Antibody variants against a carrier domain of nonribosomal peptide synthetase 13

The target is the carrier domain of Aspergillus fumigatus nonribosomal peptide synthetase 13: PPSTPKEATIRSLYSNVLNLPIDLIGMDDTFLRLGGDSLQAIRLVAAARAAGLILQAKDILSSQSTLAEQSKRAGLIQ

The starting antibody Fv, numbered sequentially along its heavy (H:) and light (L:) chains, with unprefixed residues belonging to the target: VH: QVQLQQPGAELVKPGASVKLSCKASGYTSTPIFIHWVKQRPGRGLEWIGRILLEYGIIKYNEKFKSKATLTVDKPSSTAYMQLSSLTSEDSAVYYCARRRLGGAIILDYWGQGTTLTVSS VL: QAVVTQESALTTSPGETVTLTCRSSTGAITEGQFTNWVQEKPDHLFTGLIGGTSNRVPGVPARFSGSLIGDKAALTITGAQTEDEAIYFCALNFNNHWVFGGGTKLTVL

Structure prediction before any mutation:
Amino acid sequence: PPSTPKEATIRSLYSNVLNLPIDLIGMDDTFLRLGGDSLQAIRLVAAARAAGLILQAKDILSSQSTLAEQSKRAGLIQ
Amino acid sequence: QVQLQQPGAELVKPGASVKLSCKASGYTSTPIFIHWVKQRPGRGLEWIGRILLEYGIIKYNEKFKSKATLTVDKPSSTAYMQLSSLTSEDSAVYYCARRRLGGAIILDYWGQGTTLTVSS
Amino acid sequence: QAVVTQESALTTSPGETVTLTCRSSTGAITEGQFTNWVQEKPDHLFTGLIGGTSNRVPGVPARFSGSLIGDKAALTITGAQTEDEAIYFCALNFNNHWVFGGGTKLTVL
Repeated sequence: PPSTPKEATIRSLYSNVLNLPIDLIGMDDTFLRLGGDSLQAIRLVAAARAAGLILQAKDILSSQSTLAEQSKRAGLIQ
Repeated sequence: QVQLQQPGAELVKPGASVKLSCKASGYTSTPIFIHWVKQRPGRGLEWIGRILLEYGIIKYNEKFKSKATLTVDKPSSTAYMQLSSLTSEDSAVYYCARRRLGGAIILDYWGQGTTLTVSS
Repeated sequence: QAVVTQESALTTSPGETVTLTCRSSTGAITEGQFTNWVQEKPDHLFTGLIGGTSNRVPGVPARFSGSLIGDKAALTITGAQTEDEAIYFCALNFNNHWVFGGGTKLTVL
């Protein structure tokens, strides 16, 4: 269900960090609802940076911030 | 109709280990977390940890990390909690409760609990 | 570690509205703690009532509602019934870690 390359990249990063099959991760899921915690959020930020994306741990841990919304806010490393 | 089935009671000796079961039944299209909770008389409830039934992915309360080991048997839809080096402090009722992966953060269905008595 | 505090006991009468509260030592309770309310009836019968502050579990009577009031989470029973006599626990989620309150014994006379 990803509609953009950023969404697809973040979905893959979620899958790796949370150790969840990628098919279980939807664009309307939040990191917390998928069982994620603050340590995993830090790992997600680091993995995103390596993939050329800037994510904020505070946004990732927000109770209302979906993967799709995080994708919209994600910065690019030039 | 989702149900969590637990044995009613276990009697064990100090120093031994016990493996408590929680069998999930009923229709579900979404993977579920099974949460484990300890209740001692007059002491309220303590969260022990949870495990994703279909994939074995675990989070523990650090207080219980050296006491409890969570596992699953995917074919039988059964979650297990092993308690080791039992003492009288482990005598309690132990519940399992569920939450759907990705769903609202609600512990909606609870097992009937297993009363563990540690006695010599 | 967070301490979650509830009234130890409350008494109400059939038909009355009663509100149970839940307070956290960490500060104000927000939607970010996903407050759950769980009912314990005799013989260790636990039923989830509400989670995510206000979302009723399917099958739970509409007289049960959840909310945030000031710094606390609240469970309101509008038109209490005699079968509502039970112990009610609130549970707060901190970083996917659950902390339970001590429980409120509700008596309906």

All structures and changes in binding described here are predicted, not measured.

The first step combines H:P31N and H:L101A, which sharply reduces predicted binding. In the starting design both positions rest against L24, and H:L101 in CDR-H3 also reaches L34. The variant has no reliable placement on the target. A polar asparagine and a short alanine probably cover these leucines poorly, though either change could be responsible.

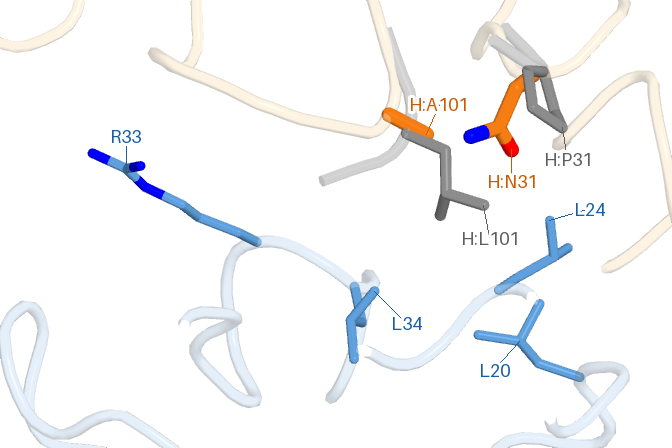
H:P31N and H:L101A overlaid on the earlier pose near L20, L24, R33 and L34, with old side chains gray, new ones orange and target residues blue. Throughout, dashed lines are the polar contacts of just the one model drawn; the text counts only contacts that most of the models share.

According to the prediction, L:N95R makes the starting design much worse at holding the target. This CDR-L3 asparagine lies against D37 and S38 and hydrogen-bonds to both the side chain and backbone of S38. Arginine might seem a natural partner for D37, but no convincing complex emerges. It is probably too long for a site that suits a compact hydrogen-bond acceptor.

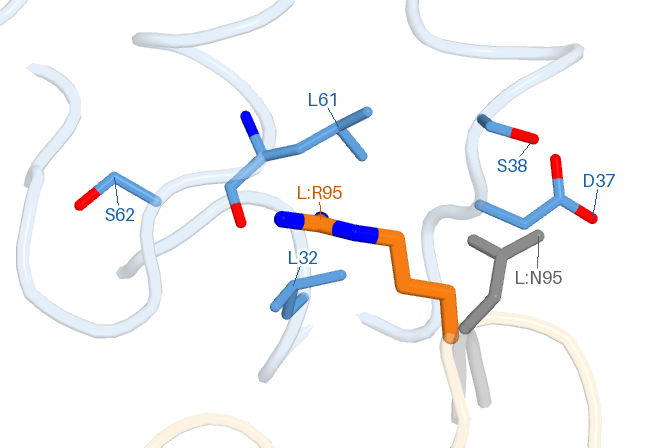
L:N95R overlaid on the earlier pose, with L32, D37, S38, L61 and S62.

After H:A104I and L:F34D, the computed affinity is higher, and this becomes the best design so far. H:I104 only grazes R33, as the alanine did. In CDR-L1, the phenylalanine's packing against L32 and S63 goes, and the aspartate finds no stable partner. L:N95 picks up L32 but loses its packing on D37 and S38 and its bond to the S38 backbone. These contacts do not explain the gain.

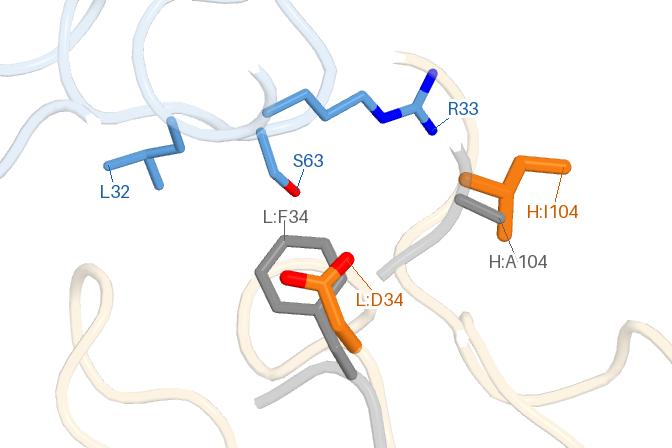
H:A104I and L:F34D with L32, R33 and S63.

Once H:L101S is introduced into that design, it is expected to bind far more loosely. The leucine covered L24 and L34, whereas serine leaves the binding mode unresolved. Because this change comes alone, it shows that the position matters in its own right, presumably by supplying a sizeable nonpolar surface.

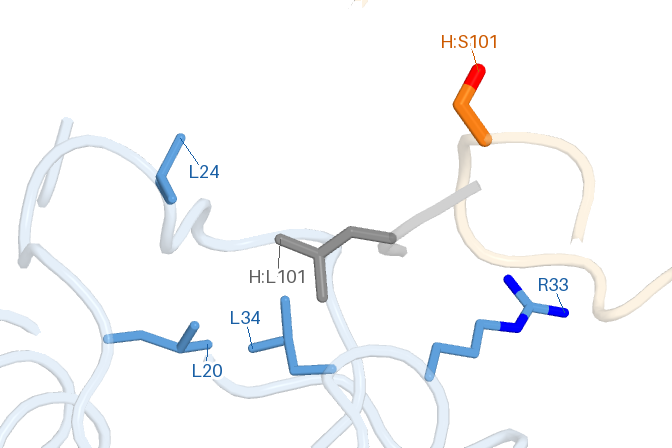
H:L101S overlaid on the earlier pose, with L20, L24, R33 and L34.

The calculations indicate that H:G103R with L:N96D strongly disfavors complex formation. H:G103 just brushes R33, while L:N96 lies against G35 and hydrogen-bonds to the backbone of L32 and G36. The variant cannot be placed with confidence. Arginine could bring bulk and like charge close to R33, and aspartate cannot donate hydrogen bonds to backbone carbonyls as asparagine can.

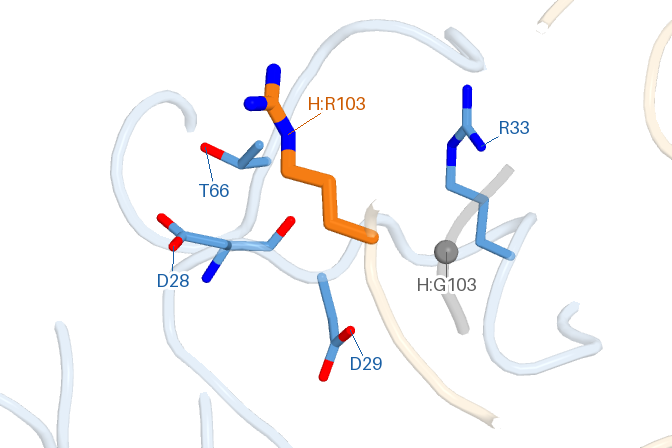
H:G103R with D28, D29, R33 and T66.

What H:Y55F does is cut predicted binding steeply. In CDR-H2, phenylalanine sits against P21 and L24 just as tyrosine did, so the contacts offer no explanation. The missing hydroxyl may matter for solvation or for the shape of the loop, but no hydrogen bond from it to the target is seen.

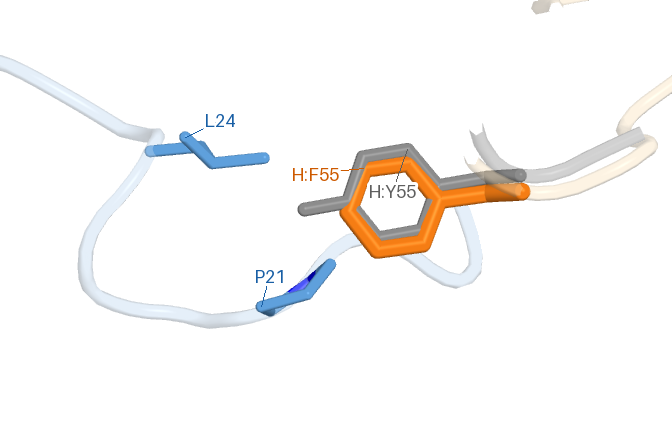
H:Y55F with P21 and L24.

Together, H:P31I and H:K59R make the binder much poorer at holding the target in the model. The proline touched L24 and the lysine formed a salt bridge with D37, and the variant has no dependable pose. Both changes preserve the broad chemistry, so the proline's backbone constraint or the lysine's particular reach may be what counts.

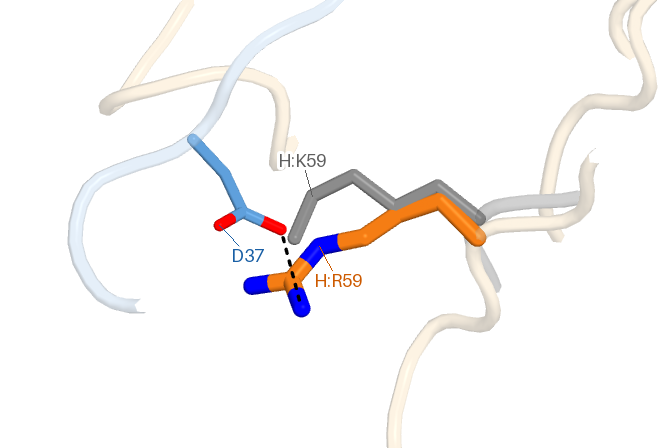
H:K59R with D37.

With H:L101A and L:N96D, the predicted affinity is far lower. The pair removes both the leucine over L24 and L34 and the amide that bonds to the backbone of L32 and G36, and no clear binding mode remains. That fits the serine result at H:101, but leaves the separate cost of L:N96D unknown.

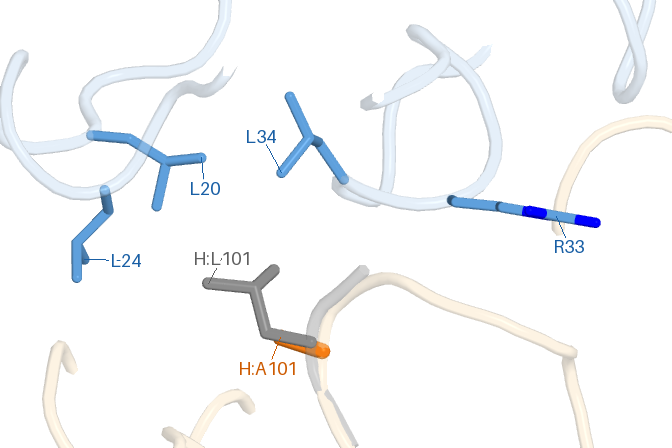
H:L101A overlaid on the earlier pose, with L20, L24, R33 and L34.

Once L:G32D is added, the binder is predicted to hold the target more tightly, and the change is kept. Glycine made only glancing contact with S63. The aspartate lies against S62 and hydrogen-bonds to it and to the S63 backbone, while L:E31 gains a backbone hydrogen bond to S63 and L:D34 also bonds to that serine. A short acceptor seems well matched to this polar target loop and may settle the neighboring CDR-L1 residues against it.

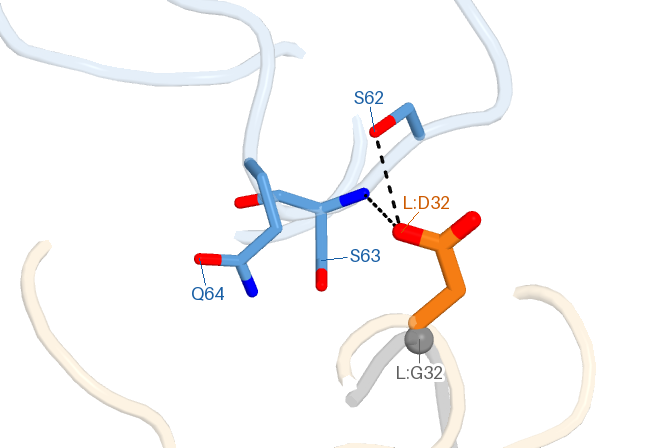
L:G32D with S62, S63 and Q64.

In the calculations, L:Q33N with L:D34Q favors complex formation, and both changes carry forward. L:33 has no lasting target contact either way. L:Q34 packs against S63 instead of hydrogen-bonding to it, L:D32 gains a bond to S63, and H:I105 gains contact with L32. Packing is lost between H:F33 and L34, H:I57 and N19, and L:E31 and Q64. Removing one of two nearby carboxylates may help, though neither change is tested alone.

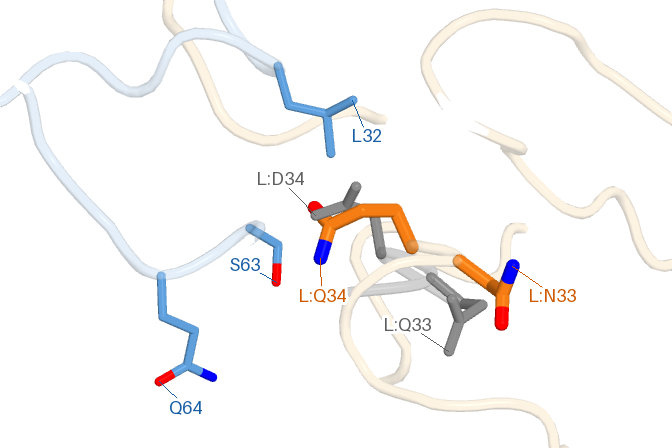
L:Q33N and L:D34Q with L32, S63 and Q64.

The pair H:R99Q and H:G102W greatly reduces predicted binding. Both original CDR-H3 residues hydrogen-bond to the R33 backbone, the glycine through its own main chain. Glutamine scarcely reaches R33, and tryptophan instead lies against L24 and bonds to its backbone. H:G103 and L:N96 gain bonds to the backbone of R33 and G35 respectively, while L:Q34 leaves S63. The new contacts apparently cannot replace the original grip on R33.

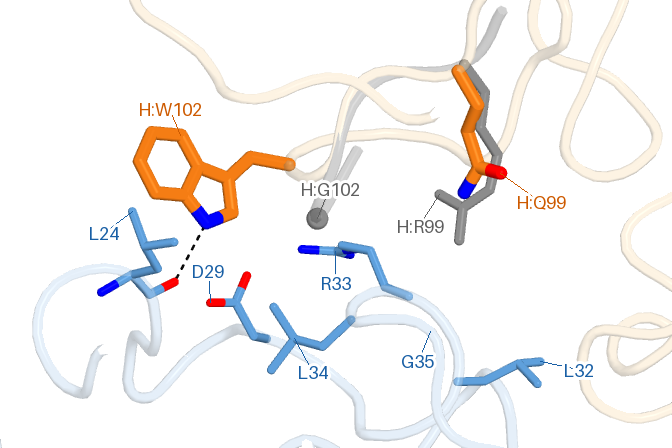
H:R99Q and H:G102W with L24, D29, L32, R33, L34 and G35.

According to the prediction, L:N93L and L:N95D improve the hold on the target, giving a new best design so far. L:L93 packs against L32, which the asparagine hardly touched, and L:Q34 moves there from S63. L:N95 had been touching L61 and bonding to S38; the aspartate keeps that bond, adds one to the S38 backbone and nestles against the serine. L:N96 gains D37 but loses its bond to the L32 backbone, and H:L101 leaves L24. Better burial of L32 and a stronger acceptor at S38 are both plausible contributors.

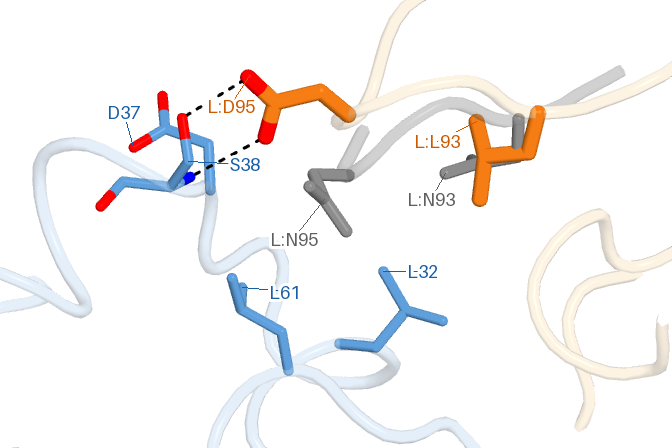
L:N93L and L:N95D with L32, D37, S38 and L61.

After H:F33N and H:I104R, the computed affinity is much lower. The phenylalanine only skims R33, L34 and G35, and the isoleucine only skims R33, yet the variant has no trustworthy placement. The ring may support the binding loops, or the new arginine may repel R33. Light contact evidently does not guarantee freedom to substitute.

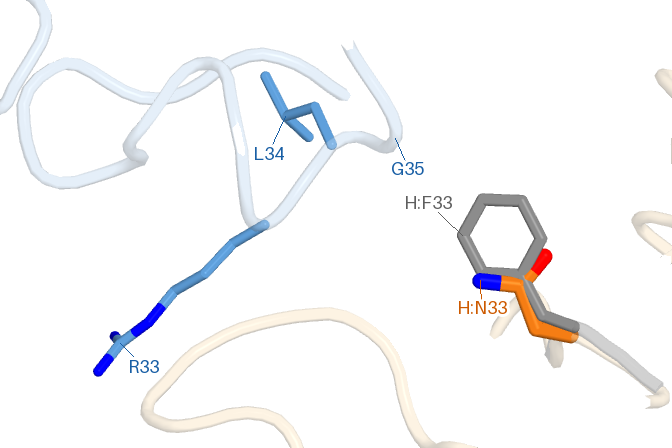
H:F33N overlaid on the earlier pose, with R33, L34 and G35.

With H:R99K and H:I105V in place, the binder is expected to bind more loosely. Lysine preserves the bond to the R33 backbone, while the shorter valine keeps R33 but loses L32. H:L101 regains L24, L:D95 picks up D37, and L:N96 shifts from D37 to G35. Poorer coverage of L32 is a reasonable suspect, although the lysine may also cost something.

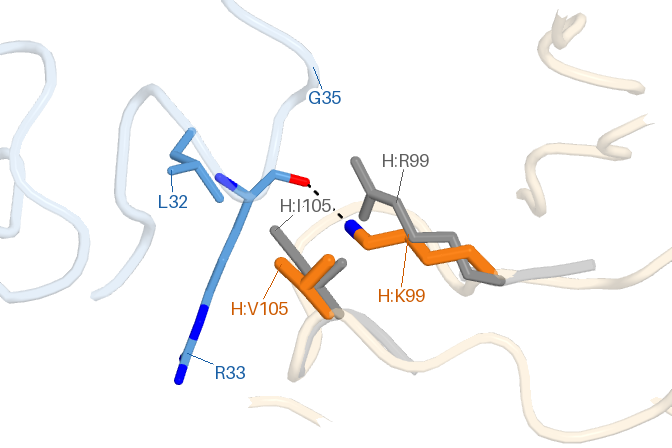
H:R99K and H:I105V with L32, R33 and G35.

The calculations indicate that L:E31D with L:L93N disfavors complex formation. The backbone bond from L:31 to S63 survives, but the restored asparagine at L:93 makes only slight contact with L32. Packing against D37 passes from L:N96 to L:D95. This supports a role for leucine at L:93, without ruling out an effect of the shorter acid.

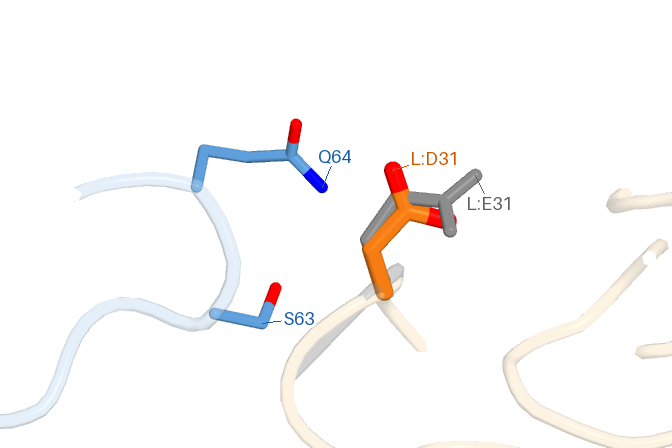
L:E31D with S63 and Q64.

What H:Y55I does is weaken predicted binding. Isoleucine retains P21 but not L24; H:L101 regains L24, and L:N96 moves from D37 to G35. Lost packing cannot be the whole story at this position, since phenylalanine kept both contacts and still fared badly. Both replacements lack the hydroxyl, which suggests a preference for tyrosine itself.

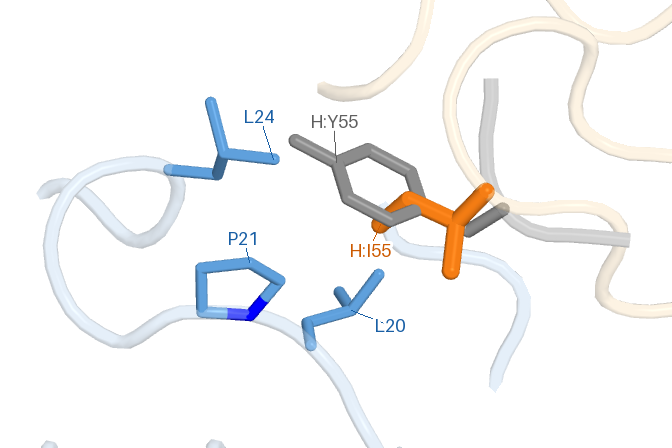
H:Y55I with L20, P21 and L24.

The best design overall carries H:A104I, L:G32D, L:Q33N, L:F34Q, L:N93L and L:N95D. It is predicted to bind far better than the start, with a confidently modelled interface.

Its sequence is: VH: QVQLQQPGAELVKPGASVKLSCKASGYTSTPIFIHWVKQRPGRGLEWIGRILLEYGIIKYNEKFKSKATLTVDKPSSTAYMQLSSLTSEDSAVYYCARRRLGGIIILDYWGQGTTLTVSS VL: QAVVTQESALTTSPGETVTLTCRSSTGAITEDNQTNWVQEKPDHLFTGLIGGTSNRVPGVPARFSGSLIGDKAALTITGAQTEDEAIYFCALLFDNHWVFGGGTKLTVL

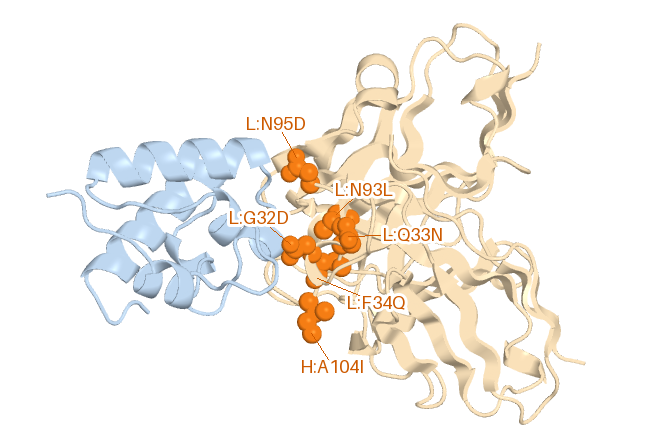
The whole final complex, with the target pale blue, the binder pale orange and side chains that differ from the start as orange spheres.

For this target, the predictions favor nonpolar cover over its leucines and well-placed polar groups along its backbone and serines. H:P31 and H:Y55 cover L24, with the tyrosine also on P21, and H:L101 covers L20 and L34. H:I105 and L:L93 supply full-sized aliphatic side chains at L32, joined by L:Q34. H:R99 and the main chain of H:G102 hold the R33 backbone, H:R50 and L:N96 bond to the backbone of G35 and G36, and H:K59 pairs with D37. Short acidic side chains suit L:32, beside S62 and S63, and L:95, at S38, though only the former is shown to help on its own.

The predictions argue most directly against a small polar residue at H:101, arginine at L:95, and phenylalanine or isoleucine at H:55. Paired changes also suggest keeping H:P31, H:F33, H:K59, H:R99 and L:N96, avoiding bulk at H:102 and arginine at H:103 or H:104, and leaving the side chains over L32 large enough to cover it.